# Side-chain swaps in an antibody Fv against a Devosia DUF2267 protein

Target, a DUF2267 domain-containing protein from an unclassified Devosia (possibly a single domain): MTVPNEYRRASAEFDALLAAIAEQAGLTTRHQAYTMLQGVLLAFRRRLTLEEGIVFVQILPPMLRALFVMDWDPQAEPVAVLDRAAWRREVRELRPNHNISPPSAIEDVATVLWRSMDQSSFAECLDKLPPFAREFWAPAGSRDLSSASGSAGP

Starting Fv: VH: EVQLQQPGPVLVKPGASVRMSCKASGYTFTKFAINWVKQSHGKSLEWIGIIAPLDDRIKYNQKFKGKATLTVDTSSSTAYMELNSLTSEDSAVYYCTREGYDEETDSQKVYWGQGTSVTVSS VL: DVVLTQTPLSLPVNIGDQASISCKSTKSLDDKYYPPRVDWYLQKPGQSPQLLIYLASNRASGVPDRFSGSGSGTDFTLKISRVEAEDLGVYYCFQSKKSYTFGSGTKLEIK

The predicted pose of the binder on its target:
Amino acid sequence: MTVPNEYRRASAEFDALLAAIAEQAGLTTRHQAYTMLQGVLLAFRRRLTLEEGIVFVQILPPMLRALFVMDWDPQAEPVAVLDRAAWRREVRELRPNHNISPPSAIEDVATVLWRSMDQSSFAECLDKLPPFAREFWAPAGSRDLSSASGSAGP
Amino acid sequence: EVQLQQPGPVLVKPGASVRMSCKASGYTFTKFAINWVKQSHGKSLEWIGIIAPLDDRIKYNQKFKGKATLTVDTSSSTAYMELNSLTSEDSAVYYCTREGYDEETDSQKVYWGQGTSVTVSS
Amino acid sequence: DVVLTQTPLSLPVNIGDQASISCKSTKSLDDKYYPPRVDWYLQKPGQSPQLLIYLASNRASGVPDRFSGSGSGTDFTLKISRVEAEDLGVYYCFQSKKSYTFGSGTKLEIK
Repeated sequence: MTVPNEYRRASAEFDALLAAIAEQAGLTTRHQAYTMLQGVLLAFRRRLTLEEGIVFVQILPPMLRALFVMDWDPQAEPVAVLDRAAWRREVRELRPNHNISPPSAIEDVATVLWRSMDQSSFAECLDKLPPFAREFWAPAGSRDLSSASGSAGP
Repeated sequence: EVQLQQPGPVLVKPGASVRMSCKASGYTFTKFAINWVKQSHGKSLEWIGIIAPLDDRIKYNQKFKGKATLTVDTSSSTAYMELNSLTSEDSAVYYCTREGYDEETDSQKVYWGQGTSVTVSS
Repeated sequence: DVVLTQTPLSLPVNIGDQASISCKSTKSLDDKYYPPRVDWYLQKPGQSPQLLIYLASNRASGVPDRFSGSGSGTDFTLKISRVEAEDLGVYYCFQSKKSYTFGSGTKLEIK
């Protein structure tokens, strides 16, 4: 056994992740789920410095690490944080002719990621990032709680 | 109804500082960033910077770094901009703005204050 | 840095005419994933600017369908299919791909 299991299973785990996202969001194909996942990751990523992005990718599965850093301009300045409505718009505006992501896309991806990843590692990672990261990744049904406590931190 | 209330015109002397307010109402102040924009008479608009009450980041246009200081007071839902070492080139109308996306209308929204006219005169 | 140059600087029209305003960027505003981050604003006399178009071609809420935006790369256009008196003022393009930059402005005025 010379190849870590994480890499040996990466493609199958990514396919299972896309299937879970499709089911959570009411999408019918993994391609639709891929576009939605990419849109969510890009909306989050563009608000991070490169250093913050490196912190975040440490807790991601291998295929998500690759997707998260793909085509990242290392000289780009982070954009304004704005609000959840703007984040949702950006998810839908990724390849807009081919994107049918629902308004719940960010919460749907967050729900699946919290369910599929080590929750303590995910929480610790978000604590190292700017406060908006906890609000962004709040799962469905908890975003109002994150808004009420999100500016103070744990 | 979202509103950004800015004070009326001010007259200041060269070398002084001025601090102007942007009082927000009609929304949750900490959920949206405030931009500041300069409009010199007869000239185009210039972005000064953005402050986000939710996170601890402030971004400045490099041209205004050291000239402008952005702060917020979340208890009064008010953003502030201070301009220092005023010269005649700082005479302008200064706007605060709030960007966002309105899900009811499926549209980007930008709200502008009425602007504060600053006149620097000896 | 991105510079936005608008032409014409002044655009006299009659009511009912079509109007066309050009905005040229010194750098491409194309993005692999998103529409160009180009907005158009109208500033009527004595008022703050108001958003008309965002992401090159999307009309903001409440903006009449006689306004349309188009373009890609370095060349962007705002068109008004039938000018009305309420359309008078100064039009600015705006880009937010890298930093934030406003165009030079185009004054729409009646002949």

Binder residues carry the prefix VH or VL and are numbered sequentially along each chain; unprefixed residues belong to the target. At the start, CDR-L1 lay against helical L42 and E93 and the loop residues D71 and L94. CDR-H3 rested on helical A85, A86 and R89, while CDR-H2 reached R47 and E52. All structures and rankings here came from prediction, and no affinity was measured.

## Step 1: VH D55S and VL K97Y

VH D55 in CDR-H2 grazed V81, P131 and F132, while VL K97 in CDR-L3 had no stable contact. The double swap ranked higher and became the running best. Neither new residue held a steady contact, although VH R57 gained packing on P78. The contacts did not explain the gain.

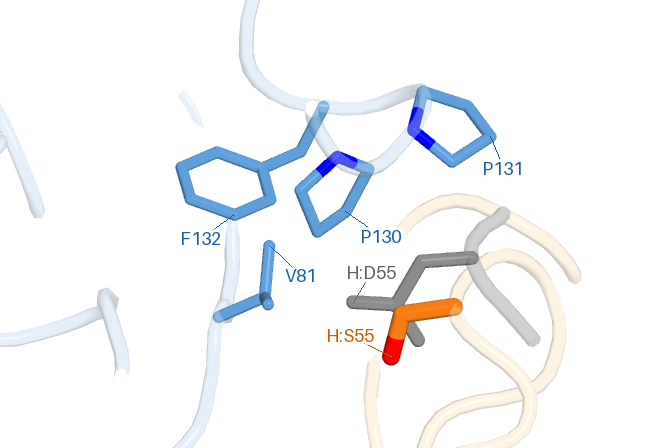
VH D55S beside V81, P130, P131 and F132, with the old side chain gray, the new one orange and target residues blue. Each close-up shows one of several predicted models, with close polar atoms joined by dashes; the discussion ignores those that don't recur across predictions.

## Step 2: VH F32H, L54V and Y101D, with VL Y33L

VH F32 lay against D83, VH L54 brushed P131, and VH Y101 covered A85, A86 and R89. VL Y33 packed on L42, D71 and L94, hydrogen-bonding to D71 and, backbone to backbone, to R95. This variant ranked far lower and was dropped. It could not be placed reliably on the target. Losing two well-packed tyrosines was a plausible cause, though no swap was isolated.

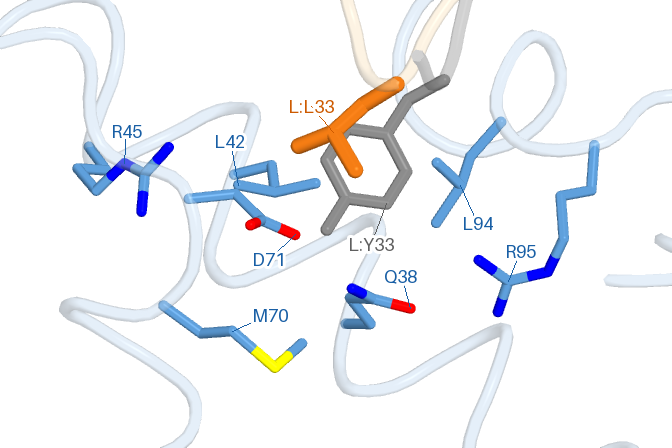
VL Y33L with L42, D71, L94 and R95.

## Step 3: VL Y33K

Here only VL Y33, the CDR-L1 residue against L42, D71 and L94, was changed. The design ranked far higher and took over as the running best. Lysine kept all three packing partners and formed a salt bridge with D71, so its aliphatic stem and charged tip probably suited this mixed patch.

Contacts also shifted elsewhere. VH E99 gained A80, and VL R37 gained V79 and a hydrogen bond to the E77 backbone. The VH F32–D83, VH R57–P78 and VH E103–R88 contacts disappeared.

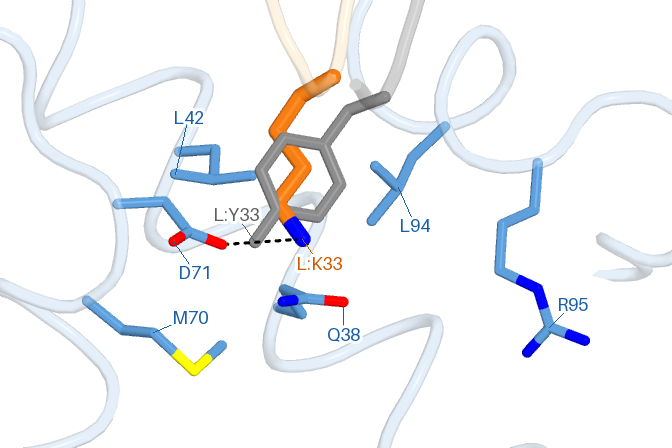
VL Y33K among Q38, L42, D71 and L94.

## Step 4: VH S55D

VH S55, which had no lasting target contact, was returned to aspartate. The result ranked far lower, and serine stayed. No dependable pose emerged. Since the serine had no contact to lose, the contacts left this drop unexplained.

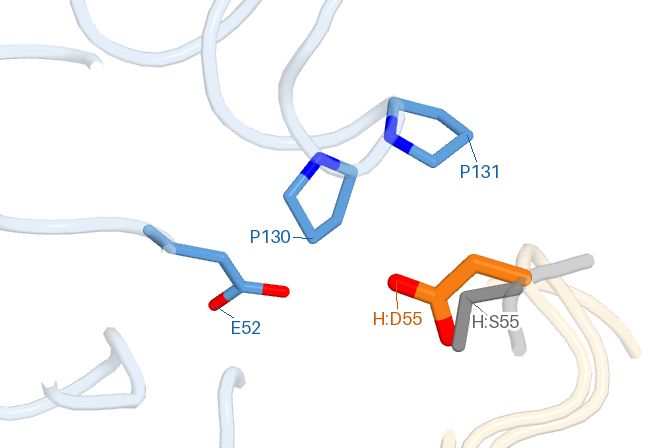
VH S55D near E52, P130 and P131, with the variant overlaid on the earlier pose.

## Step 5: VL R37V

VL R37 in CDR-L1 hydrogen-bonded to the E77 backbone and packed on V79, but sat near the like charge of R46. With valine the design ranked far lower and was discarded. Its placement was uncertain. Valine is short and has no side-chain donor, so losing the hold on the loop probably outweighed any relief from repulsion.

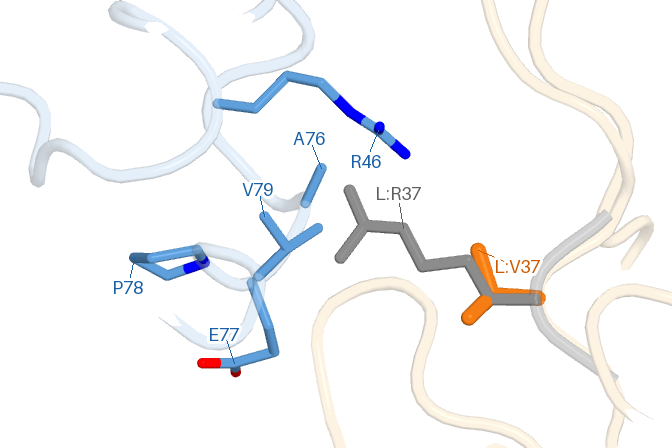
VL R37V with R46, E77 and V79, overlaid on the earlier pose.

## Step 6: VH K31P and L54M, with VL S96Y and Y97T

VH K31 now formed a salt bridge with E135, while VH L54 and VL S96 only skimmed P131 and E77, respectively. VL Y97 had come to pack on A76, hydrogen-bond to D73 and pair its backbone with that of E77. The combination ranked far lower, leaving the running best unchanged. No reliable complex was predicted. Removing the salt bridge or the tyrosine could have been responsible, as could proline's constraint on CDR-H1.

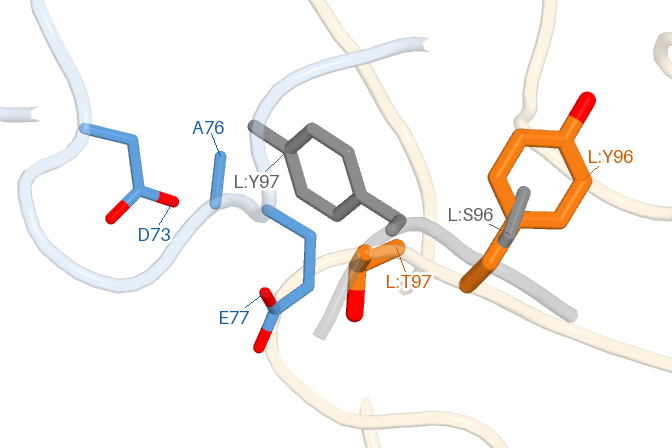
VL Y97T and S96Y beside D73, A76 and E77, overlaid on the earlier pose.

## Step 7: VH Y101V, with VL Y34I, L55V and S96L

VH Y101 covered A85, A86 and R89, and VL Y34 lay on L42 and R46. VL L55 was marginally in touch with R89, as was VL S96 with E77. These swaps ranked far lower and were set aside. The pose was unresolved. Branched aliphatic side chains probably could not replace two broad rings against the helices, though individual effects were not separable.

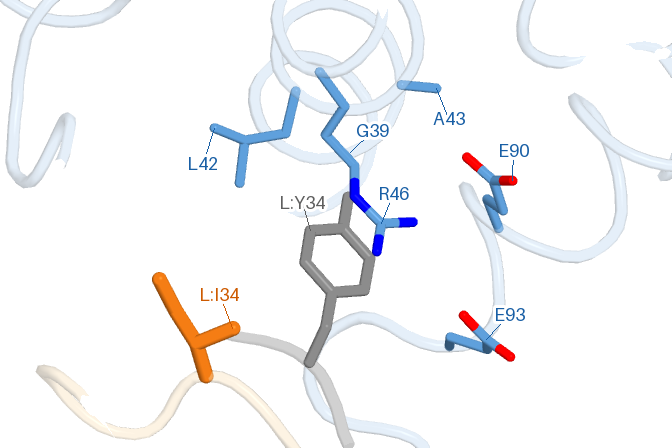
VL Y34I with L42, R46 and E93, overlaid on the earlier pose.

## Step 8: VH K31S and VL Y97K

VH K31 paired with E135, and VL Y97 engaged D73, A76 and E77. The pair of swaps ranked far lower and was not kept. The model found no convincing pose. As in step 6, both the salt bridge and the ring were removed, so either loss might have mattered.

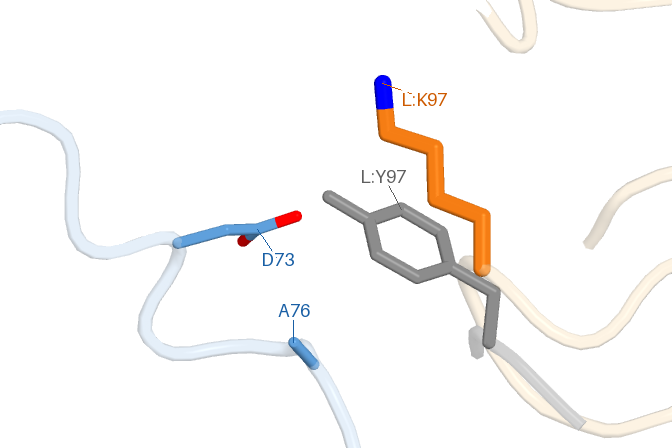
VL Y97K beside D73 and A76.

## Step 9: VL K33Y and K98G

VL K33 packed on L42, D71 and L94 and salt-bridged to D71, while VL K98 lightly touched D73, Q75 and E77. Ranking far lower, the variant did not displace the running best. Its binding mode was uncertain. Reversing step 3 may have contributed, and glycine may have loosened CDR-L3.

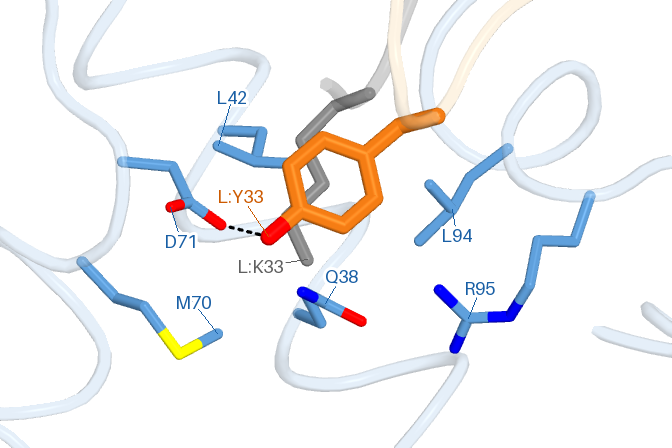
VL K33Y with Q38, L42, D71 and L94.

## Step 10: VL K98Y

VL K98, with its glancing contacts to D73, Q75 and E77, was swapped alone. Tyrosine ranked higher and was carried forward. It packed on D73, Q75 and A76 and hydrogen-bonded to D73, suggesting that a ring covered this loop better than a flexible lysine. VL K27 gained a hydrogen bond to Q75. In exchange, VL Y97 lost its bond to D73, VL S99 its backbone bond to E77, and VL K33 its packing on D71, though the salt bridge remained.

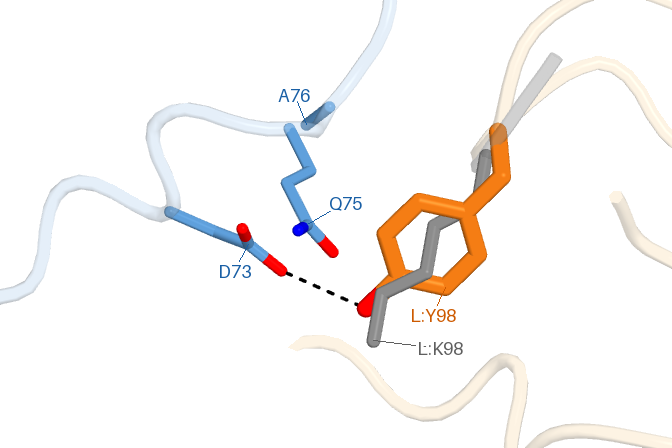
VL K98Y against D73, Q75 and A76.

## Step 11: VH R57E and VL R37L

VH R57 salt-bridged to E52 and hydrogen-bonded to the R47 backbone. VL R37 bonded to the backbones of E77 and P78 and packed on V79. Without these arginines the design ranked far lower and was rejected. No trustworthy pose remained. Glutamate would be expected to repel E52, and leucine, like valine earlier, lacks side-chain donors.

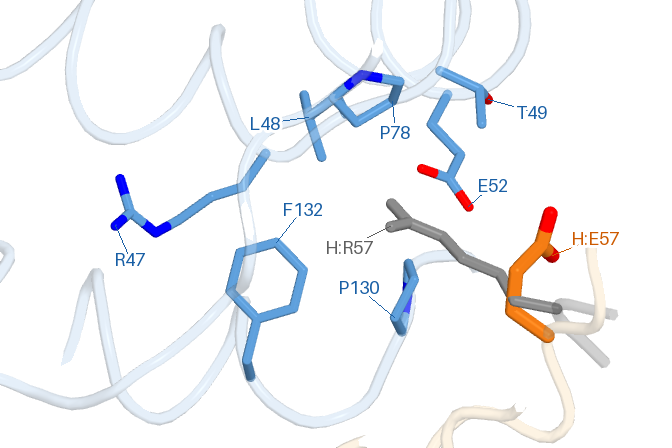
VH R57E near R47, E52 and P78, overlaid on the earlier pose.

## Step 12: VH S55D, with VL K27Y, K33Y and Y98F

VH S55 had no steady partner, and VL K27 hydrogen-bonded to Q75. VL K33 packed on L42 and L94 and paired with D71, while VL Y98 bonded to D73 and covered D73, Q75 and A76. Together the swaps ranked higher, giving a new running best.

VH D55 packed on P131, and VL Y27 made no stable contact. VL Y33 packed on L42, D71 and L94 and hydrogen-bonded to Q38 and D71. VL F98 retained only Q75, while VL Y97 regained its bond to D73 and packed there too. No single swap could be credited. VH S55D and VL K33Y had each appeared in much lower-ranked variants, so their effects probably depended on the surrounding sequence.

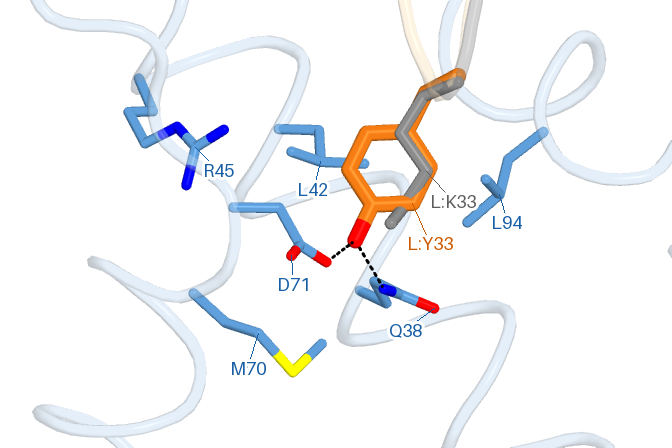
VL K33Y among Q38, L42, R45, D71 and L94.

## Step 13: VH E99V, with VL Y33F, S99R and Y100H

VH E99 packed on A80, and VL Y33 bonded to Q38 and D71. VL S99 brushed E77, on which VL Y100 packed. This set ranked far lower and was abandoned. VL F33 kept its packing but lost both hydrogen bonds. VH V99 merely grazed L82, and VL R99 and VL H100 only skimmed E77. The missing hydroxyl and reduced packing may both have counted.

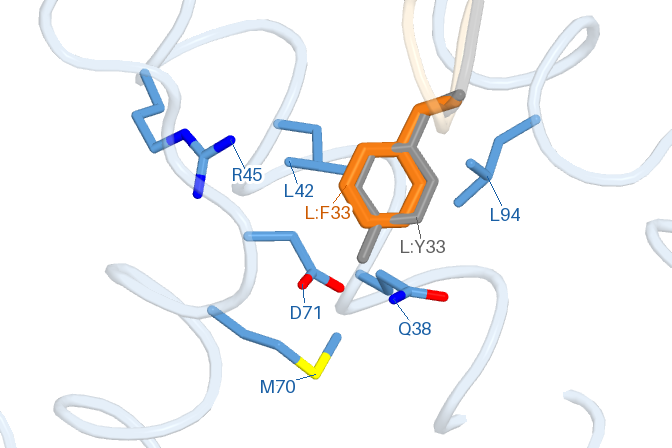
VL Y33F with Q38, L42, D71 and L94.

## Step 14: VH D55R

VH D55 packed on P131. Arginine ranked about the same, so aspartate was retained. VH R55 had no steady contact, but neighbouring VH D56 took over the packing on P131. Charge at this position apparently mattered little in this background.

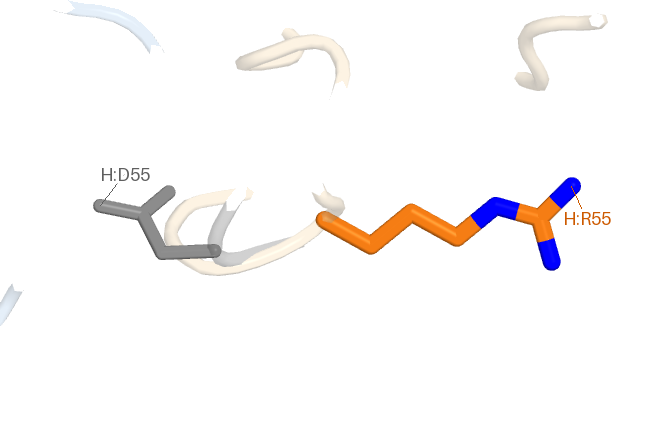
VH D55R, with the old binder overlaid on the new pose and no target residue near enough to draw.

## Step 15: VL Y34V

VL Y34 in CDR-L1 lay across L42, R46 and E93. Valine ranked far lower, and the running best stood. The complex could not be modelled with confidence. A small branched side chain probably could not span these helical residues, consistent with the isoleucine variant in step 7.

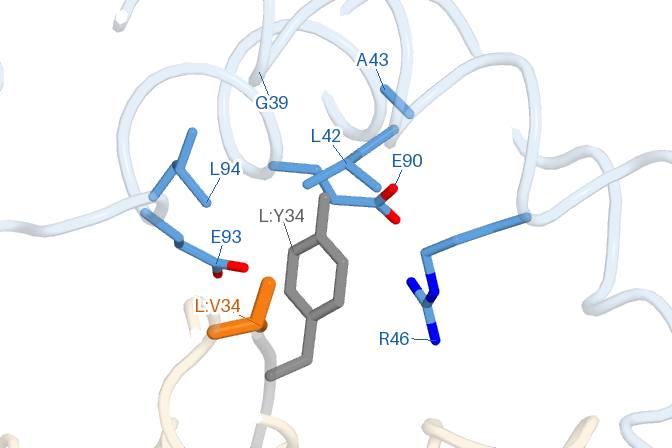
VL Y34V with L42, R46, E93 and L94.

## The resulting design

The design from step 12 was the overall best: VH: EVQLQQPGPVLVKPGASVRMSCKASGYTFTKFAINWVKQSHGKSLEWIGIIAPLDDRIKYNQKFKGKATLTVDTSSSTAYMELNSLTSEDSAVYYCTREGYDEETDSQKVYWGQGTSVTVSS VL: DVVLTQTPLSLPVNIGDQASISCKSTYSLDDKYYPPRVDWYLQKPGQSPQLLIYLASNRASGVPDRFSGSGSGTDFTLKISRVEAEDLGVYYCFQSYFSYTFGSGTKLEIK

It ranked far higher than the start, with a confidently predicted interface. Because VH 55 and VL 33 had reverted, the net swaps were VL K27Y, K97Y and K98F.

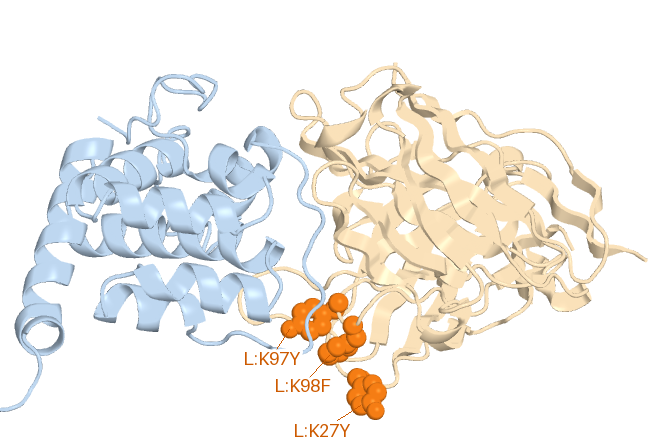
The final complex, with the target pale blue, the binder pale orange and side chains differing from the start as orange spheres.

## What the predictions favored at this site

Single swaps gave the clearest evidence. The predictions favored a broad ring at VL 34 against L42, R46 and E93, and arginine at VL 37 to reach the E77 backbone. VL 33 suited a side chain that packed on L42 and L94 while offering D71 a polar group, either lysine or tyrosine depending on context. At VL 98, tyrosine outranked lysine against the D73–A76 loop, and phenylalanine served in the best design.

Combined swaps gave weaker support for keeping VL Y97 on that loop, VH Y101 on A85, A86 and R89, and VH R57 opposite E52. The best model also held salt bridges from VL K32 to D71, VH K59 to E77 and VH D106 to R89, none of them tested by a swap. The changes to avoid were valine at VL 34 or VL 37 and, less certainly, a wholly nonpolar VL 33 or an acidic VH 57.